The target is a ricin B lectin domain-containing protein from Agaricaceae: MAAPPSGKIFRIFCKAFQKATAYTTSDSCAPISFSNVPAGGSFGQWTWTTRSGGPSNVGMFTNGGNPGYATARDGKVVVCPQAQLGSNDQIVWELVDNHDGTFLVQIPQSKLIWGVDSNSNLVITDAQKGTGASQQFAFA

The starting nanobody, numbered sequentially along its chain: DVQLQESGGGLVQAGGSLRLSCAASGSILNLFYVGWWRQAPGKEREFVARIDSDKTTSLADSVKGRFTISIDSAENTLALQMNRLKPEDTAVYYCFAIESRVYWGQGTQVTVSS

All structures and outcomes here come from computational predictions, not measurements.

## Position 33

What does Y to E at position 33 do to the interaction, given that this CDR1 tyrosine rests on target M60 and Y69? It is predicted to tighten it. The glutamate hydrogen-bonds to target Q82, and binder I98 now reaches target M60, so the design probably gains a polar bond while keeping the methionine covered. This variant becomes the working design.

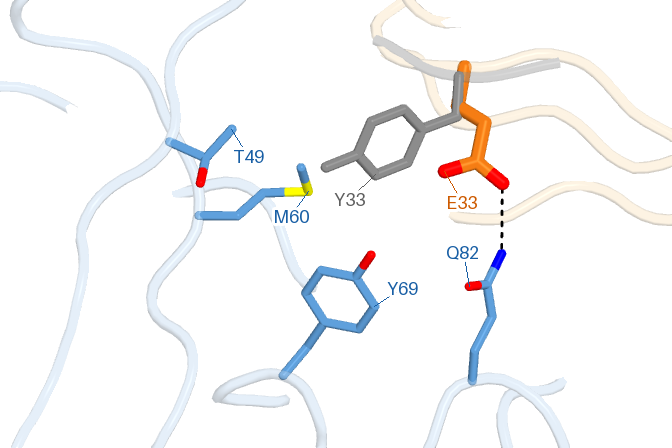
Y to E at position 33, old side chain gray and new orange, with target M60, Y69 and Q82 in blue. Dashes in these pictures mark polar contacts in a single prediction; the text counts only contacts that most of the models share.

## Positions 32 and 96

Are F to Q at position 32 and F to S at position 96 favourable together? Binder F32 nestles among target T50, R51, V58, G59, M60 and V92, while F96 meets target Q82. The prediction is unfavourable. Q32 bonds to target R51's backbone but covers less of the patch, and S96 only grazes its partner. Lost aromatic packing is the likely cost.

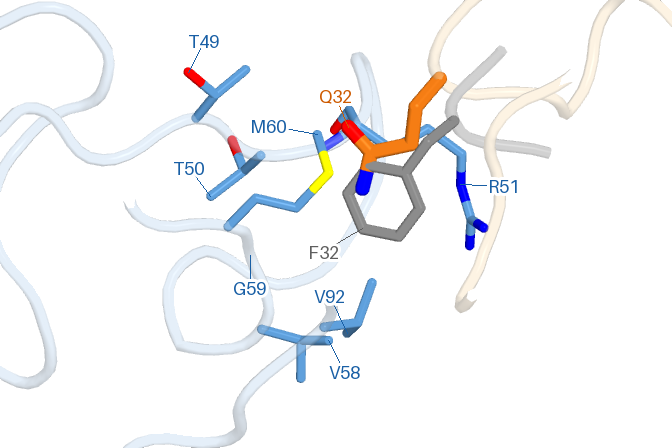
F to Q at position 32, among target R51, V58, M60 and V92.

## Positions 33 and 99

Is binding lost with E to L at both positions 33 and 99? E33 bonds to target Q82, while E99 in CDR3 hardly reaches target V92. Yes, predicted binding declines. Neither leucine makes much contact, though binder N30 gains a bond to target R51. Losing the bond to Q82 may outweigh that gain.

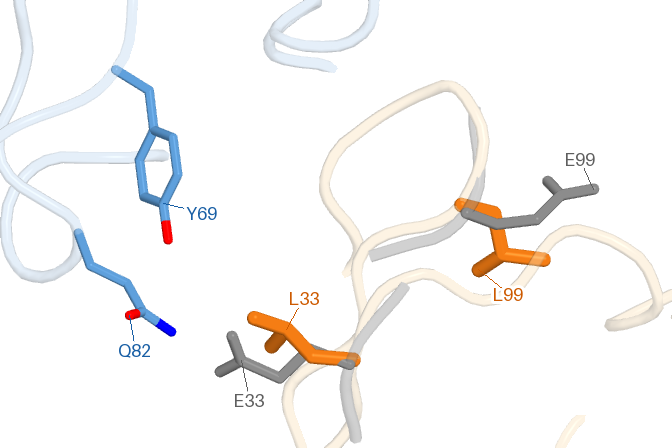
E to L at positions 33 and 99, with target Y69 and Q82.

## Positions 31 and 100

Do L to Q at position 31 and S to R at position 100 improve binding? L31 skims target R51, and S100's backbone bonds to target Q90. No, modelled binding is worse. Q31 stays peripheral and R100 bonds to target Q109, but binder V102 loses its backbone bonds to target N88 and D89, suggesting that CDR3 is pulled out of place.

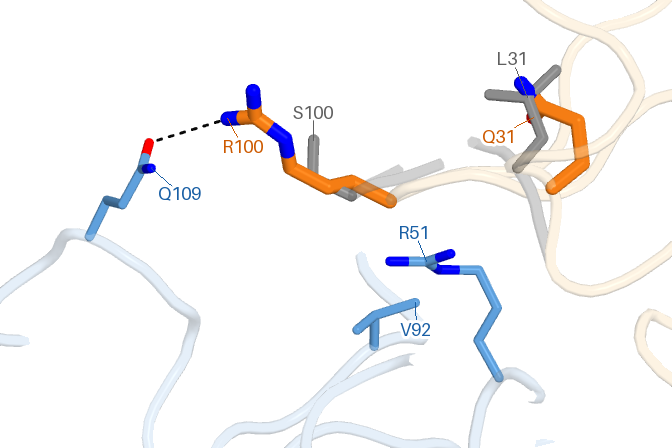
L to Q at position 31 and S to R at position 100, with target R51, V92 and Q109.

## Position 102

Is V to L at position 102 worse than the working design? This CDR3 valine sits against target L85, D89 and I91. Yes, it is predicted to be worse. Leucine keeps only L85 and loses the backbone pairing with target N88 and D89, perhaps because its branching fits poorly.

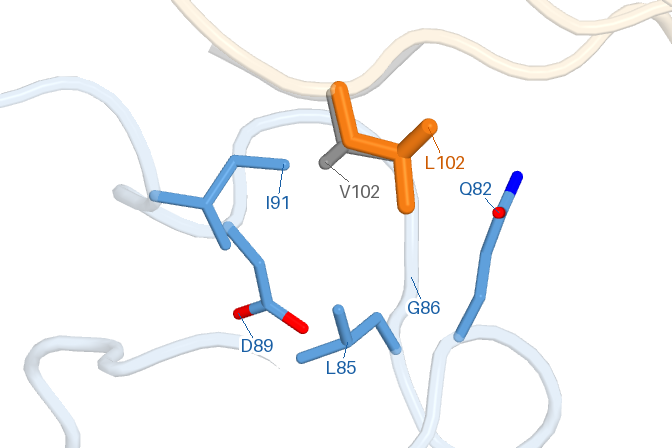
V to L at position 102, near target L85, D89 and I91.

## Positions 31 and 99

What do L to F at position 31 and E to L at position 99 do? The old residues only brush target R51 and V92, respectively. The computed interaction tightens, and both substitutions join the working design.

The new side chains remain marginal, but binder N30 now leans on target R51 and bonds to it. That bond also appears in the earlier L99 variant, hinting at an indirect effect on loop shape, though neither substitution can take sole credit.

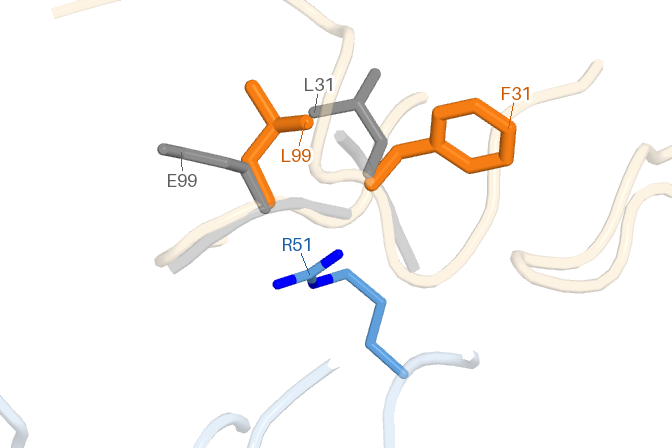
L to F at position 31 and E to L at position 99, with target R51.

## Position 96

Is F to W at position 96, where the ring lies against target Q82, favourable? It is modelled as unfavourable. Tryptophan keeps that contact, but binder E33 loses its bond to the same glutamine, which the larger ring may nudge aside.

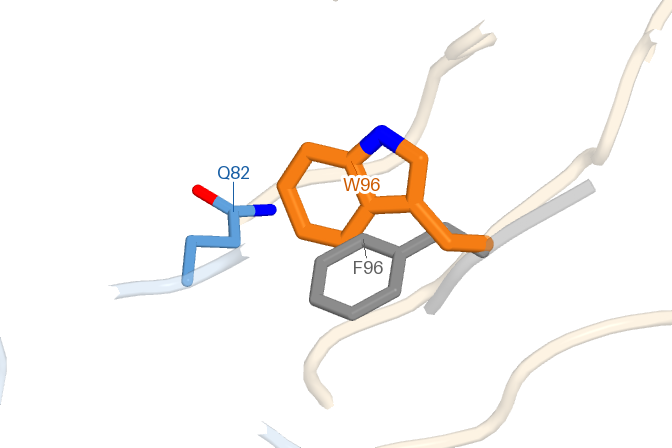
F to W at position 96, beside target Q82.

## Position 53

Is binding lost with S to D at position 53? This CDR2 serine touches target R51 and S52 and bonds to the latter's backbone. Yes, binding is expected to decline. Aspartate keeps the same contacts, so they don't explain the drop. A neighbouring arginine is no guarantee that an acid will help.

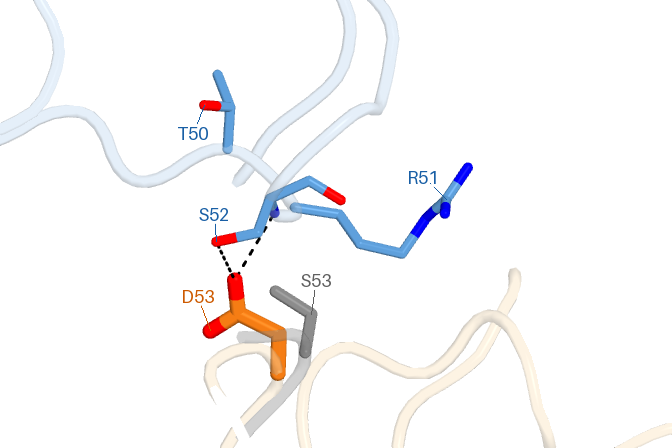
S to D at position 53, with target T50, R51 and S52.

## Positions 53 and 96

Do S to R at position 53 and F to L at position 96 make a better binder? The serine contacts target R51 and S52, the phenylalanine target Q82. No, predicted binding is far worse. L96 still meets Q82, but R53 moves to target T49 and T50, and binder N30 loses target R51. The long, positive side chain may rearrange this edge, although the lost ring could also matter.

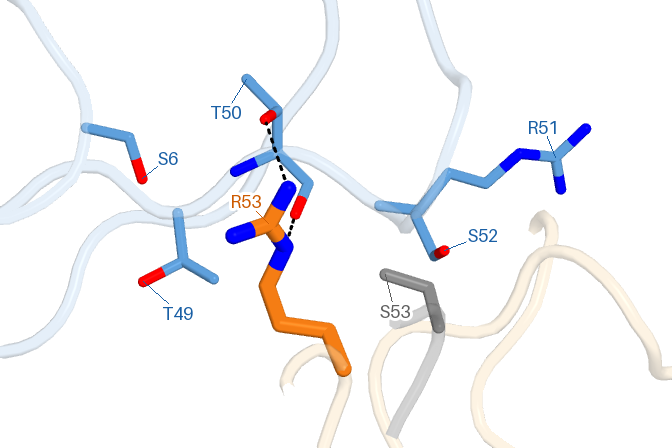
S to R at position 53, with target T49, T50, R51 and S52.

## Position 102 again

Is V to F at position 102 worse than the working design, whose valine touches target L85, D89 and I91? No, it is predicted to be better, and it is carried forward. The ring spans target Q82, L85 and I91 with the backbone pairing intact, and binder framework residue W37 gains a bond to Q82. Given leucine's result, the flat aromatic shape probably matters more than added bulk.

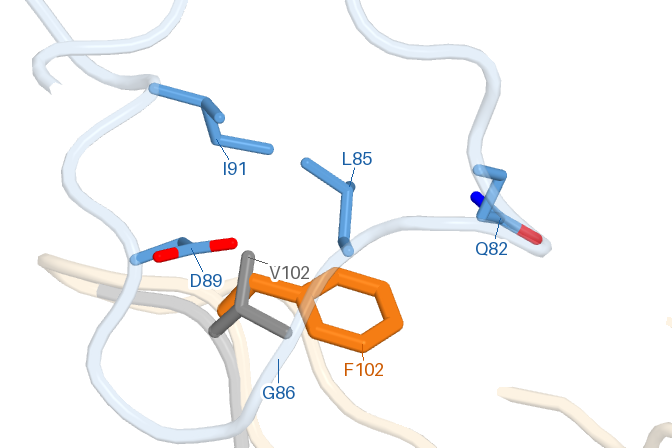
V to F at position 102, with target Q82, L85 and I91.

## Positions 98 and 101

What happens with I to L at position 98 and R to F at position 101? I98 covers target M60, Y69 and I91, while R101 bonds to target Q90 and the backbone of N88. The modelled interaction loosens. Both replacements keep their neighbours, but phenylalanine cannot make arginine's hydrogen bonds, and binder S100 also loses its bond to Q90. Those polar losses are the likeliest cause.

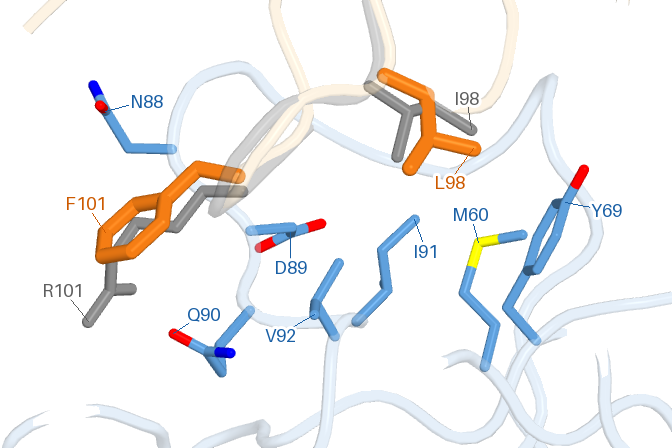
I to L at position 98 and R to F at position 101, with target M60, Y69, N88, Q90 and I91.

## Positions 32 and 99

Are F to V at position 32 and L to I at position 99 favourable? F32 fills the patch around target V58 and M60, while L99 grazes target V92. The prediction is strongly unfavourable. I99 stays marginal, V32 reaches only M60, and bonds to target R51 and Q82 vanish elsewhere. Valine is probably too small to anchor CDR1, though it is not tested alone.

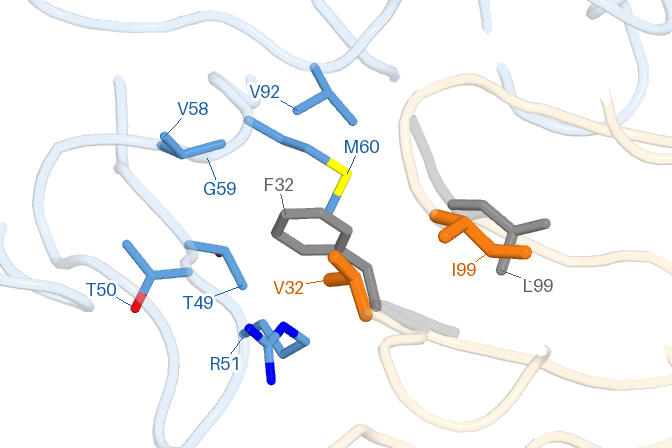
F to V at position 32 and L to I at position 99, with target R51, V58, M60 and V92.

## Position 31

Is binding lost with F to E at position 31, where the ring scarcely meets target R51? Yes, predicted binding falls sharply. The variant cannot be placed reliably on the target, so contacts offer no explanation. A hydrophobic residue here may help shape CDR1.

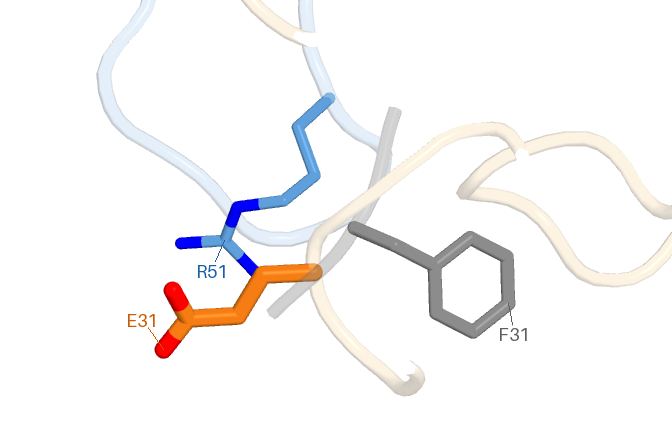
F to E at position 31, laid onto the earlier design's pose near target R51.

## Position 30

Does N to R at position 30, replacing a hydrogen-bond partner of target R51, improve binding? No, computed binding stays about the same, and the working design keeps N30. The two arginines lie against each other, and their packing may offset the repulsion of like charges.

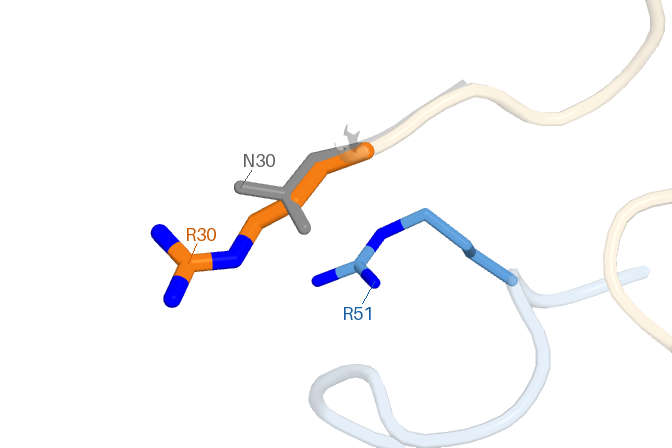
N to R at position 30, beside target R51.

## Position 103

Is Y to F at position 103, which rests on target N88, worse than the working design? No, they are predicted to be comparable, and Y103 stays. Phenylalanine makes the same contact, suggesting that the hydroxyl adds little.

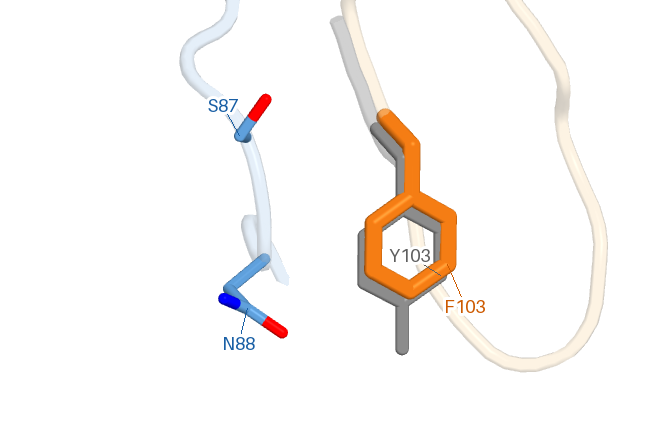
Y to F at position 103, with target S87 and N88.

## Positions 53 and 99

What do S to E at position 53 and L to Y at position 99 do? S53 bonds to target S52's backbone, and L99 lightly touches target V92. They loosen the predicted interaction. Y99 remains peripheral, while E53 lies against target T49 and R51 without the serine's bond, and binder N30 loses R51. Glutamate may be too long for this spot.

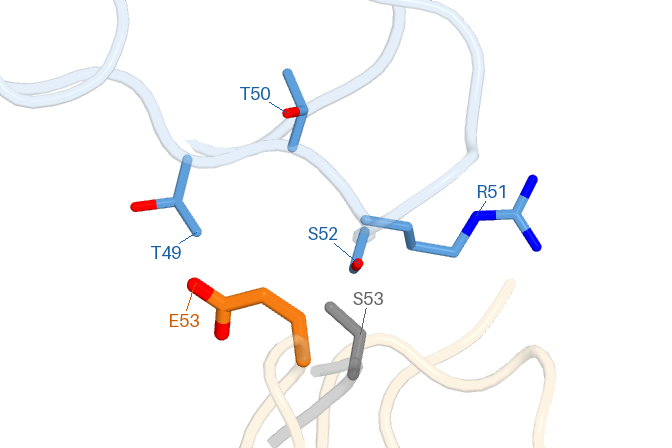
S to E at position 53, with target T49, R51 and S52.

## What the predictions favour

The best design carries L to F at position 31, Y to E at position 33, E to L at position 99 and V to F at position 102. It has a confidently modelled interface and is predicted to bind far better than the start.

Its sequence: DVQLQESGGGLVQAGGSLRLSCAASGSILNFFEVGWWRQAPGKEREFVARIDSDKTTSLADSVKGRFTISIDSAENTLALQMNRLKPEDTAVYYCFAILSRFYWGQGTQVTVSS

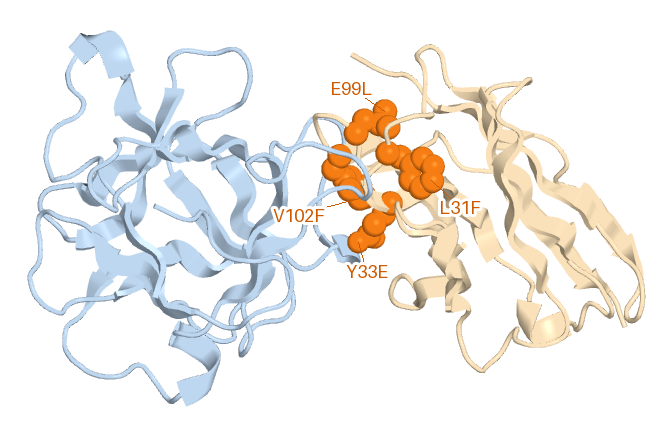
The final complex, target pale blue and binder pale orange, with substituted side chains as orange spheres.

The predictions favour phenylalanine at three binder positions: 32 on the target's V58 and M60 patch, 96 against target Q82, and 102 over target L85 and I91. Hydrophobic I98 covers target M60 and Y69. Around this packing, they favour hydrogen bonds from binder E33 and W37 to target Q82, and from binder residues 100 to 102 and W104 to the target loop spanning L85 to Q90. Small, neutral serine suits position 53, and the hydrophobic pair F31 and L99 is favoured despite little direct contact.

Binder positions 30 and 103 look tolerant of the substitutions tried. The predictions argue against shrinking F32, resizing F96, placing leucine at 102, putting charge at 53 or an acid at 31, and disturbing the hydrogen bonds along CDR3.